Biochemist: The target is a HEAT repeat protein from Actinomycetes, possibly one domain of it: MTMPKQDLDTIRAFQGLEDGRSPVRLQAALAVGTTPDPRFIDKLIERCAVEPDFYVRDMLTWALTRHSASMTVPKLIDELRSARVQARSQALHTLVQDRRPASMAGDHAGASDRRRRRGGAERLASSGHTCARR
The starting design is a 94-residue minibinder: DNIDISIYIEENEDGSYKFIMEFVMEEGLLKQVKELEEQVKELSRNFGVDIRFKERRENNKLRVIIEVESDDYDIGYRIIQALYYYLLVLEREQ

Backbone model:
Amino acid sequence: MTMPKQDLDTIRAFQGLEDGRSPVRLQAALAVGTTPDPRFIDKLIERCAVEPDFYVRDMLTWALTRHSASMTVPKLIDELRSARVQARSQALHTLVQDRRPASMAGDHAGASDRRRRRGGAERLASSGHTCARR
Amino acid sequence: DNIDISIYIEENEDGSYKFIMEFVMEEGLLKQVKELEEQVKELSRNFGVDIRFKERRENNKLRVIIEVESDDYDIGYRIIQALYYYLLVLEREQ
Repeated sequence: MTMPKQDLDTIRAFQGLEDGRSPVRLQAALAVGTTPDPRFIDKLIERCAVEPDFYVRDMLTWALTRHSASMTVPKLIDELRSARVQARSQALHTLVQDRRPASMAGDHAGASDRRRRRGGAERLASSGHTCARR
Repeated sequence: DNIDISIYIEENEDGSYKFIMEFVMEEGLLKQVKELEEQVKELSRNFGVDIRFKERRENNKLRVIIEVESDDYDIGYRIIQALYYYLLVLEREQ
């Protein structure tokens, strides 16, 4: 039997996670998080330790939370002993992530009560800080 | 320098989500708009997610609206984040 399509996709994801271009690495991290496979876990942890781009690191930690906690948590706890500062900080960040559905984590773009009713079909909300004005 | 970008989320009646990113660009940046449209097509194909790319001319500017529809809030949110990142990269290249 020749290599299944899923194995080819896995090889491409591994290669994308190490591409020299950050948009390619970001898309690879998104892909790995979207379709989890336990074979990605070690690579994801390795990439968290060395990835220089903040957005790519955030996607990598998200991708790890898409995998079973029973498989990731022991490895992340081991990573807290790494000699590398970024490896420890990214492991801690991943371990404290809320793994519940995002609808339970609240609205990341601000309150959803700024309403579909008020805006009709052309609703606009800025993502970002609607911090206290007081 | 910065493109003013609005991102918001709507919940459809069937419980799925629509993630909307909207921004206005000078028409002189058509190359960047075309590159972003190609990235939208690639993401839609690669992830099997409905992503729509819309353009409207507003005087001397181009309004771009990108809509990601997903049954999975988490996936849709991350796709719109990836598109936002691509826009930031393209903006730096001008």
Where do the two meet?

Structural biologist: Mostly on target helices, around Ser22, Pro23, Leu26, Gln27, Leu30, Thr34, Tyr55, Asp58, Met59 and Trp62. Nearby are a target strand, Glu122 to Ser126, and loop residues such as Asp53 and Ala102. The binder's two helices do most of the work. In helix 1, Gln39 and Leu43 meet the target's Gln27, and Phe47 lies over Leu30, Ala31 and Thr34. In helix 2, Ile75 rests on Thr34 and Trp62, Arg78 forms a salt bridge with Asp58, and Tyr85 reaches five target residues. All of this is computed: the structures are models, and every verdict on binding is a prediction from the modelled interface, not a measurement.

Biochemist: Take D72A + I79L, one substitution in a loop and one in helix 2. Should it be considered a gain-of-binding design?

Structural biologist: No, it is predicted to lose binding, so the template stays. Leu79 settles against the target's Leu30, which Ile79 only grazed, while Ala72 touches nothing lasting. As the binder moves, Tyr84 leaves the target's Tyr55 and Tyr86 drops its hydrogen bond to Gln27. Those losses may outweigh the new contact, but the pair isn't separated.

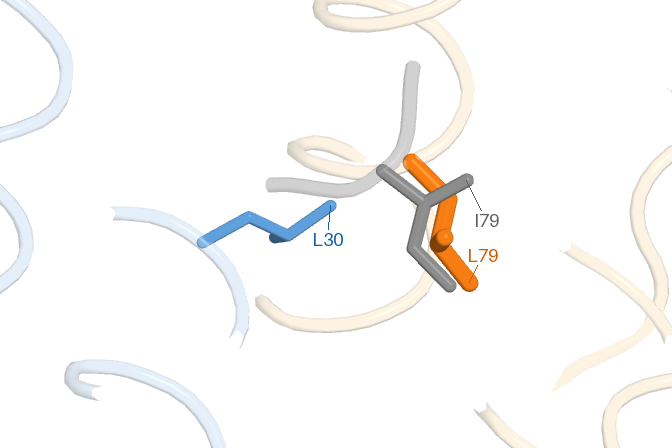
Close-up of I79L, with the old side chain in gray, the new one in orange and the target's Leu30 in blue. Dashes in these pictures mark polar contacts in a single prediction; the text follows the consensus of the predictions, so the two can differ.

Biochemist: Would L43R + I79L, with one substitution in each helix, be considered an affinity-maturing change?

Structural biologist: No, it is predicted to erode affinity badly, and the template is unchanged. Leu43 lay against the target's Gln27. With Arg43 and Leu79 the model finds no placement it can trust, so there are no new contacts to read. Perhaps the long, charged arginine cannot replace the leucine's packing, but that is a guess.

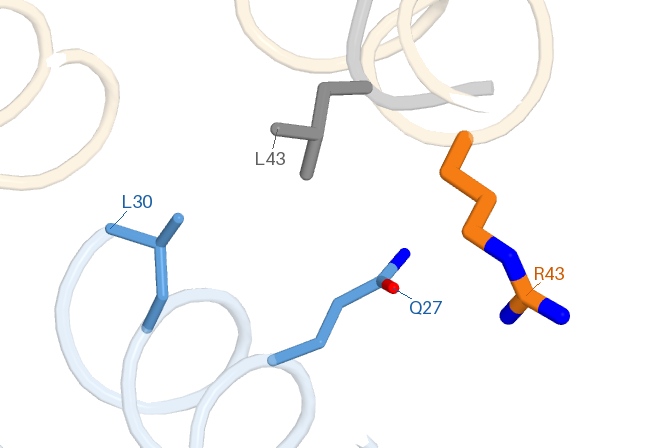
Close-up of L43R laid onto the earlier design's pose, with the target's Gln27 and Leu30.

Biochemist: Is R56K + R78Q worth pursuing for binding? Residue 56 is in a strand, 78 in helix 2.

Structural biologist: No, it is predicted to bind much worse, so the template holds. Residue 56 has no lasting contact before or after. Gln78 still lies on the target's Met59 and Trp62 but loses the salt bridge with Asp58, as expected when a neutral side chain replaces a positive one. Ile75 also comes away from Thr34 and Trp62. The lost charge pairing is a likely contributor.

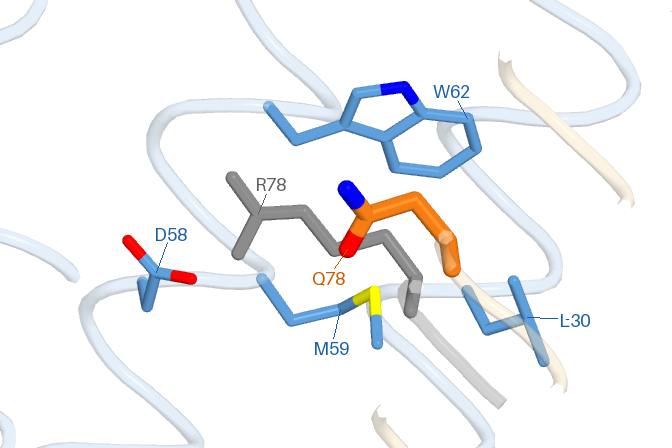
Close-up of R78Q, with the target's Leu30, Asp58, Met59 and Trp62.

Biochemist: What verdict would you give S6W + I75D, in strand 1 and helix 2?

Structural biologist: Unfavourable; predicted binding goes down sharply, and the template stays. Ser6 had no lasting contact, whereas Ile75 sat on the target's Thr34 and Trp62. The variant has no dependable modelled pose. A short, charged aspartate is probably a poor substitute for isoleucine beside a tryptophan, though Trp6 could share the blame.

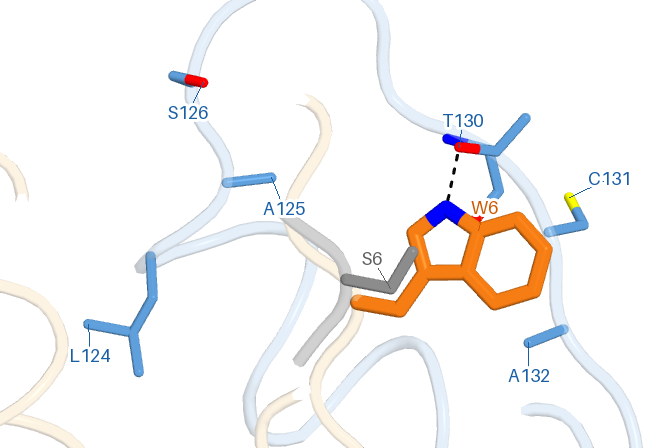
Close-up of S6W, with target residues Leu124 to Ser126 and Thr130 to Ala132.

Biochemist: Should F47Y + Y77E be considered a gain-of-binding design? Residue 47 is in helix 1, 77 in helix 2.

Structural biologist: No, it is predicted to lose a great deal of binding, and the template is kept. Phe47 covered the target's Leu30, Ala31 and Thr34; Tyr77 had no steady partner. The model cannot place the variant reliably. Tyrosine's added hydroxyl may sit badly in that largely greasy spot, but Glu77 came with it.

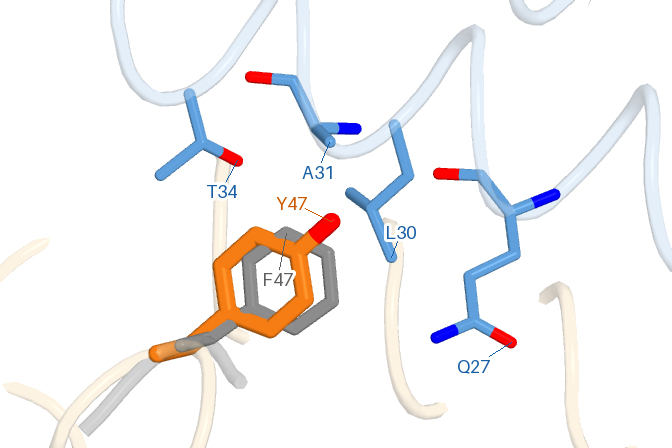
Close-up of F47Y laid onto the earlier design's pose, with the target's Gln27, Leu30, Ala31 and Thr34.

Biochemist: Would E11I + Q39L, in strand 1 and helix 1, be considered an affinity-maturing change?

Structural biologist: No, predicted affinity is heavily eroded, so the template stands. Ile11 finds the target's Ser112, where Glu11 had nothing. Leu39 still rests on Gln27 but cannot hydrogen-bond to it through its side chain, as Gln39 did. The binder's Glu42 takes up a hydrogen bond to Gln27, yet Leu43 leaves that residue and Tyr84 leaves Tyr55. The contacts don't fully explain so large a drop.

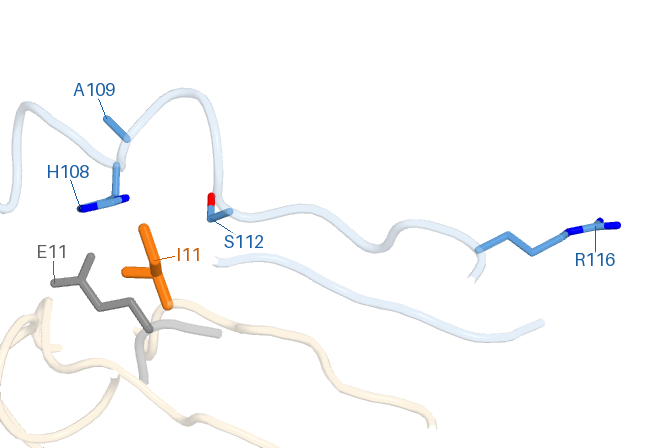
Close-up of E11I, with the target's His108, Ala109, Ser112 and Arg116.

Biochemist: Is L43T + Y85L, again one substitution per helix, worth pursuing for binding?

Structural biologist: No, it is predicted to bind far worse, and the template doesn't change. Tyr85 hydrogen-bonded to the target's Ser22 and Asp53 and also lay against Pro23, Leu26 and Tyr55. Leucine has neither the ring nor the hydroxyl, which probably hurts. Thr43 is shorter than the leucine that met Gln27. No trustworthy pose emerges, so the two can't be told apart.

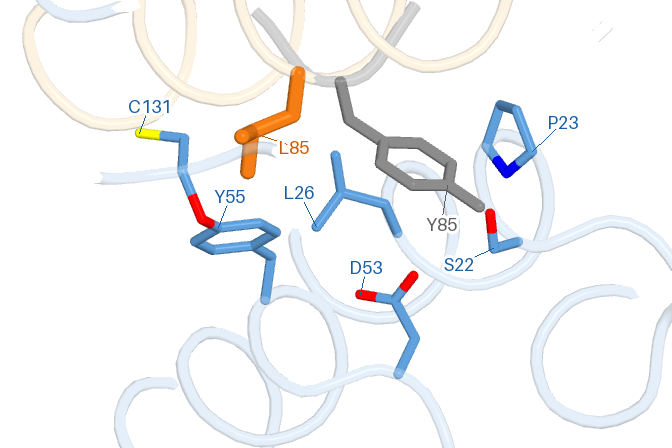
Close-up of Y85L, with the target's Ser22, Pro23, Leu26, Asp53, Tyr55 and Cys131.

Biochemist: What verdict would you give E11K + I75L, in strand 1 and helix 2?

Structural biologist: Unfavourable; predicted binding falls steeply, and the template remains. Glu11 had no lasting contact, while Ile75 touched the target's Thr34 and Trp62. Leucine is as greasy as isoleucine, so if position 75 is responsible, shape may matter there as well as polarity. The pose is too uncertain to check, and Lys11 is not ruled out.

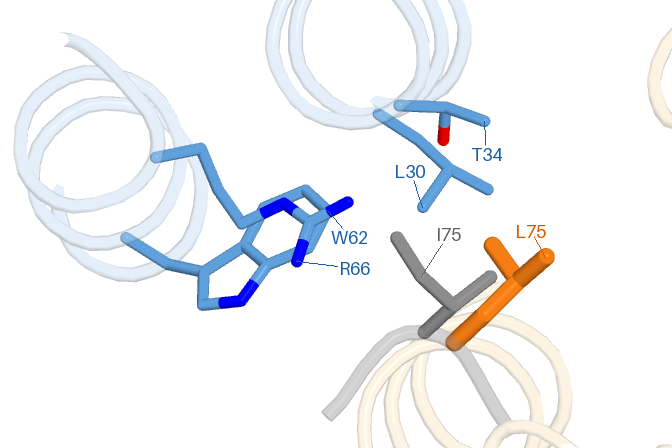
Close-up of I75L, with the target's Leu30, Thr34, Trp62 and Arg66.

Biochemist: Should F47Y + V89I, in helices 1 and 2, be considered a gain-of-binding design?

Structural biologist: No, it is predicted to lose binding, so the template stays put. Tyr47 keeps the target's Thr34 but gives up Leu30 and Ala31. Ile89 does the opposite, going from Pro23 alone to Ser22, Pro23, Leu26 and Tyr55. Arg78 loses Met59, and Tyr84 loses Tyr55. The thinner contact at 47 may be the cost, since tyrosine is more polar than phenylalanine.

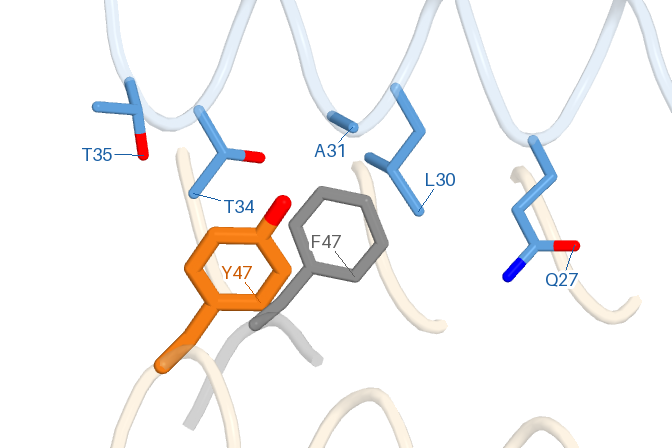
Close-up of F47Y, with the target's Gln27, Leu30, Ala31, Thr34 and Thr35.

Biochemist: Would I75K + A82L, both in helix 2, be considered an affinity-maturing change?

Structural biologist: No, it is predicted to erode affinity severely, and the template is retained. Leu82 gains ground, pressing on the target's Leu26, Gln27 and Leu30, where Ala82 made only slight contact. Lys75 merely brushes Thr34 and no longer meets Trp62. A charged chain probably serves poorly there, and the extra bulk at 82 doesn't rescue the pair.

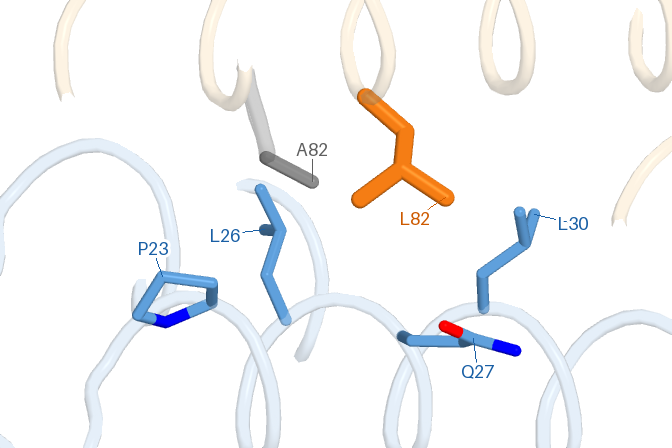
Close-up of A82L, with the target's Pro23, Leu26, Gln27 and Leu30.

Biochemist: Is E10K + I79E + Y85F worth pursuing for binding? Residue 10 is in strand 1, the others in helix 2.

Structural biologist: No, it is predicted to bind much worse, so the template carries on. Phe85 keeps the target's Leu26 and Tyr55 but loses Ser22, Pro23 and Asp53, including both hydrogen bonds. Phenylalanine has no hydroxyl, so that loss is a plausible cause. Glu79 does lie against Leu30, and Lys10 contacts nothing lasting. Phe47 and Ile75 also give up part of their contact.

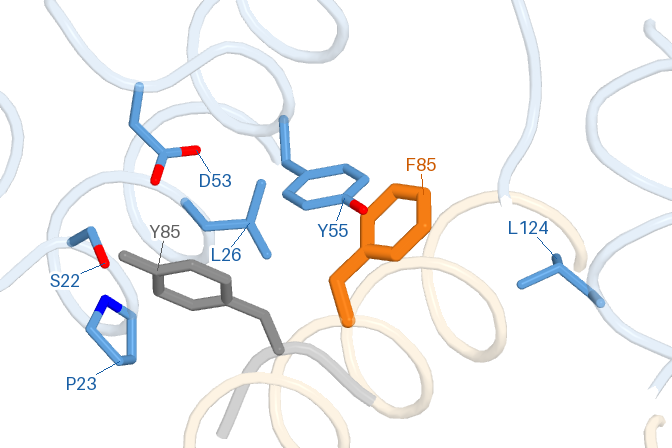
Close-up of Y85F, with the target's Ser22, Pro23, Leu26, Asp53, Tyr55 and Leu124.

Biochemist: What verdict would you give I5V + I9V, in the loop before strand 1 and in the strand itself?

Structural biologist: Favourable; predicted binding goes up, and this design becomes the template. Ile9 only skimmed the target's Asp107. Val9 pairs backbone to backbone with Glu122 and lies against Glu122 and Leu124. Val5, like Ile5, has no steady contact. The new strand pairing may help, but the whole pose moves, Tyr84 loses Tyr55, and the contacts don't settle the matter.

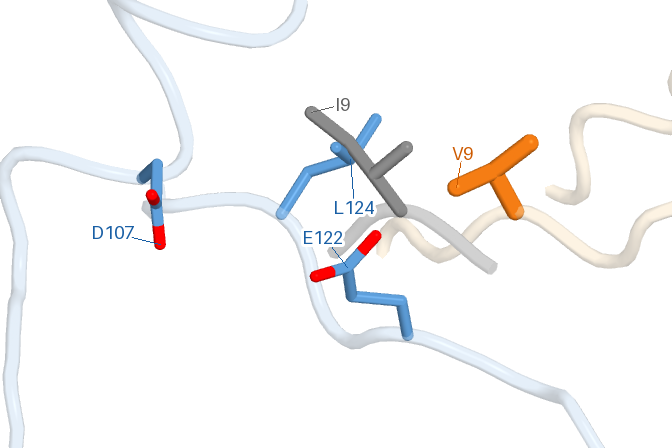
Close-up of I9V, with the target's Asp107, Glu122 and Leu124.

Biochemist: On that new template, should I7V + E11K + R78F be considered a gain-of-binding design? The first two are in strand 1, the third in helix 2.

Structural biologist: No, it is predicted to lose binding by a wide margin, and the template stays. Ile7 had paired through its backbone with the target's Leu124 and rested on it; Arg78 had its salt bridge with Asp58. Phenylalanine cannot form that bridge, a likely part of the problem. The model gives no firm pose, so the three remain tangled.

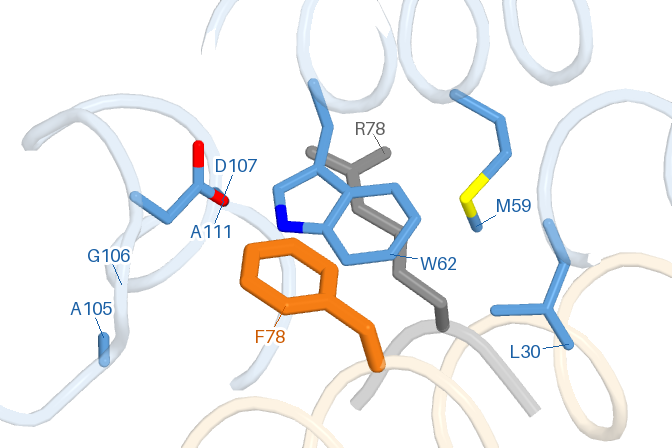
Close-up of R78F, with the target's Leu30, Met59, Trp62 and residues Ala105 to Asp107 and Ala111.

Biochemist: Would Q39M + Y84S + L88Y, one substitution in helix 1 and two in helix 2, be considered an affinity-maturing change?

Structural biologist: No, predicted affinity stays about flat, so the template is kept. Met39 loses the hydrogen bond to the target's Gln27 and only grazes it. Tyr84 had no lasting contact in this template, so Ser84 gives up little. Tyr88 swaps a slight touch on Tyr55 for contact with His129. The gain and loss may roughly cancel.

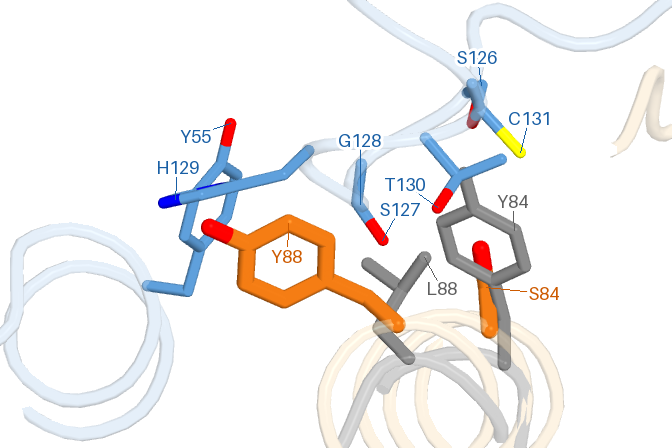
Close-up of L88Y and Y84S, with the target's Tyr55 and residues Ser126 to Cys131.

Biochemist: Is D1S + S6D + V89I worth pursuing for binding? Residue 1 is in the leading loop, 6 in strand 1, 89 in helix 2.

Structural biologist: Yes, it is predicted to bind better, and it becomes the template. Ile89 reaches the target's Ser22, Pro23 and Tyr55, where Val89 had only Pro23; its larger greasy chain may help. Tyr85 trades Ser22 and Pro23 for a hydrogen bond to Asp58, and the binder's Arg92 forms a salt bridge with Asp53. Ser1 touches nothing lasting, and Asp6 only skims Arg116 and Arg118. No single substitution can claim the credit.

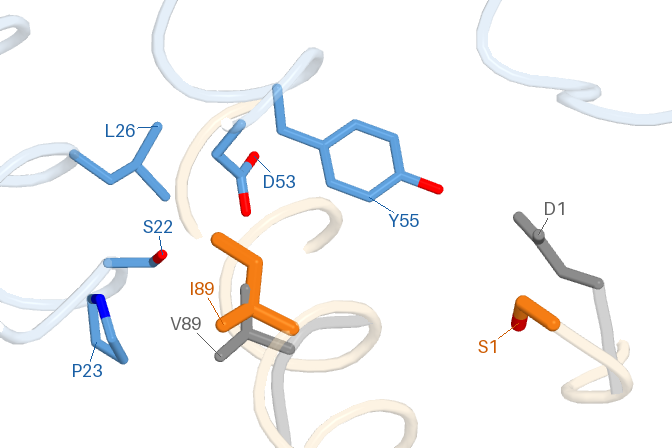
Close-up of V89I and D1S, the old binder laid onto the new pose, with the target's Ser22, Pro23, Leu26, Asp53 and Tyr55.

Biochemist: What verdict would you give Q39N + Y77F, in helices 1 and 2?

Structural biologist: Neutral; predicted binding is roughly flat, and the template stays. Asn39, a shorter amide, loses the hydrogen bond to the target's Gln27. Phe77 moves from Met104 to Leu124, still a greasy partner for an aromatic ring. Val5 and Asp6 pick up hydrogen bonds to Ser127 and Ser126, which may offset the loss at 39.

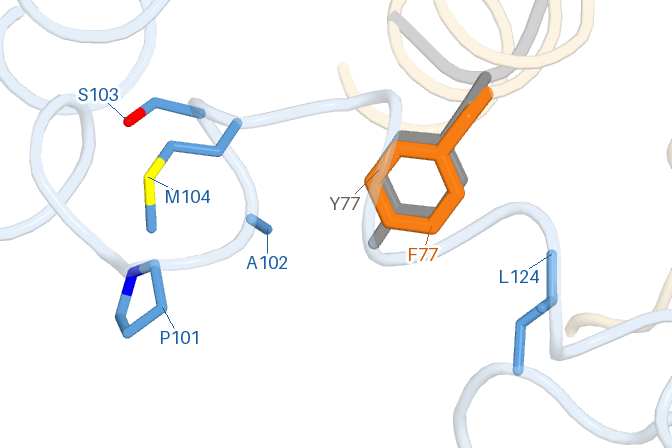
Close-up of Y77F, with the target's Pro101 to Met104 and Leu124.

Biochemist: Should D4Y + V9F, in the leading loop and strand 1, be considered a gain-of-binding design?

Structural biologist: No, predicted binding is about neutral, so the template doesn't change. Phe9 lies along the target's Cys131, Ala132 and Arg133, with backbone pairing to Ala132 and Arg134, where Val9 only brushed Leu124. Tyr4 just grazes Gly120. Why so much new contact brings no predicted benefit is not clear from the model.

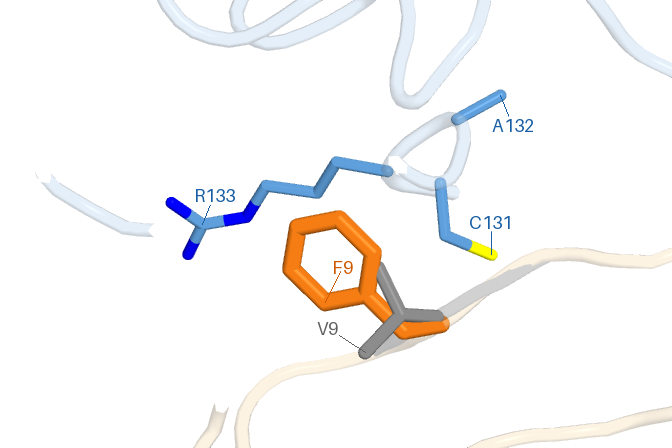
Close-up of V9F, the old binder laid onto the new pose, with the target's Cys131, Ala132 and Arg133.

Biochemist: Would L43E + Q81K, in helices 1 and 2, be considered an affinity-maturing change?

Structural biologist: Yes, it is predicted to mature affinity, and it takes over as the template. Glu43 keeps Leu43's contact with the target's Gln27 and adds a hydrogen bond. Lys81 leaves Met104 and forms a salt bridge with Asp58, a sensible match of opposite charges. Tyr73 also gains Ser103. Both substitutions improve their local contacts, so the benefit can't be assigned to either.

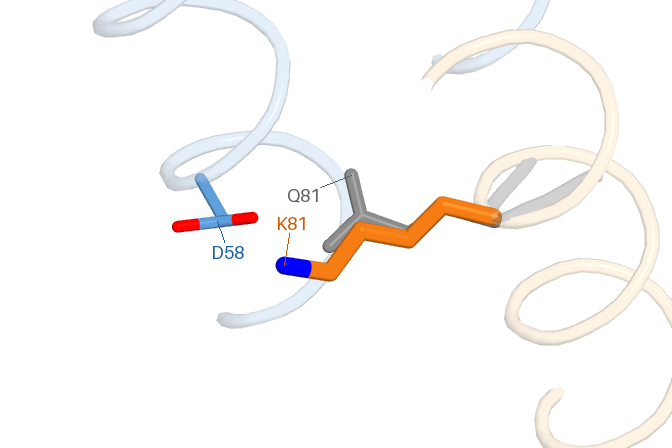
Close-up of Q81K, the old binder laid onto the new pose, with the target's Asp58.

Biochemist: Is V9I + Q39N, in strand 1 and helix 1, worth pursuing for binding?

Structural biologist: No, it is predicted to bind worse, and the template stays. Ile9 pairs through its backbone with the target's Glu122 and rests on Leu124, so that pairing alone doesn't secure a gain. Asn39 only grazes Gln27, where Gln39 both hydrogen-bonded and packed. Tyr73 loses Ser103. The shorter side chain at 39 may contribute.

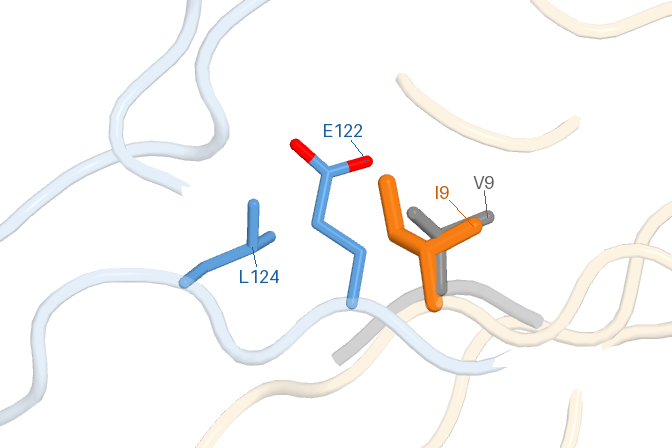
Close-up of V9I, with the target's Glu122 and Leu124.

Biochemist: Which design stands as the overall best, then?

Structural biologist: The one carrying I5V + I9V, D1S + S6D + V89I and L43E + Q81K, predicted to bind far better than the start: SNIDVDIYVEENEDGSYKFIMEFVMEEGLLKQVKELEEQVKEESRNFGVDIRFKERRENNKLRVIIEVESDDYDIGYRIIKALYYYLLILEREQ

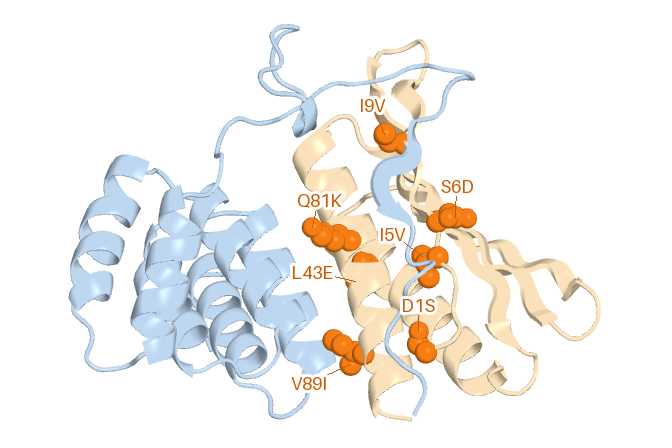
The whole final complex, with the target in pale blue, the binder in pale orange and the side chains that differ from the start as orange spheres.

Biochemist: What does this target want from a binder?

Structural biologist: The predictions favor a helix 2 that joins greasy contact to well-placed charge. Ile75 belongs against Thr34 and Trp62: aspartate, leucine and lysine there all sat in designs predicted to be far worse. Arg78 should keep its positive charge facing Asp58, since glutamine and phenylalanine fared as badly, and Lys81 can join it there. Position 85 wants a tyrosine, ring and hydroxyl together; leucine and phenylalanine both came in heavily losing sets. Ile89 looks useful beside Pro23 and Tyr55, though it also appeared in a losing pair with F47Y.

In helix 1, Phe47 suits Leu30, Ala31 and Thr34 better than tyrosine, which lost in both pairs. Position 43 favors a side chain that can both touch and hydrogen-bond to Gln27, as glutamate does; arginine and threonine came in poor sets. Gln39 is a sound choice for the same target residue, though some replacements were neutral.

Strand 1 is less settled. Valine at 9 came with a gain, phenylalanine was neutral, and isoleucine lost alongside Q39N. Avoid charge at 75 and loss of charge at 78, and don't count on added contact alone: A82L and V9F both gained it without a predicted benefit. Because every design combined substitutions, these are leanings, and single changes would be needed to confirm them.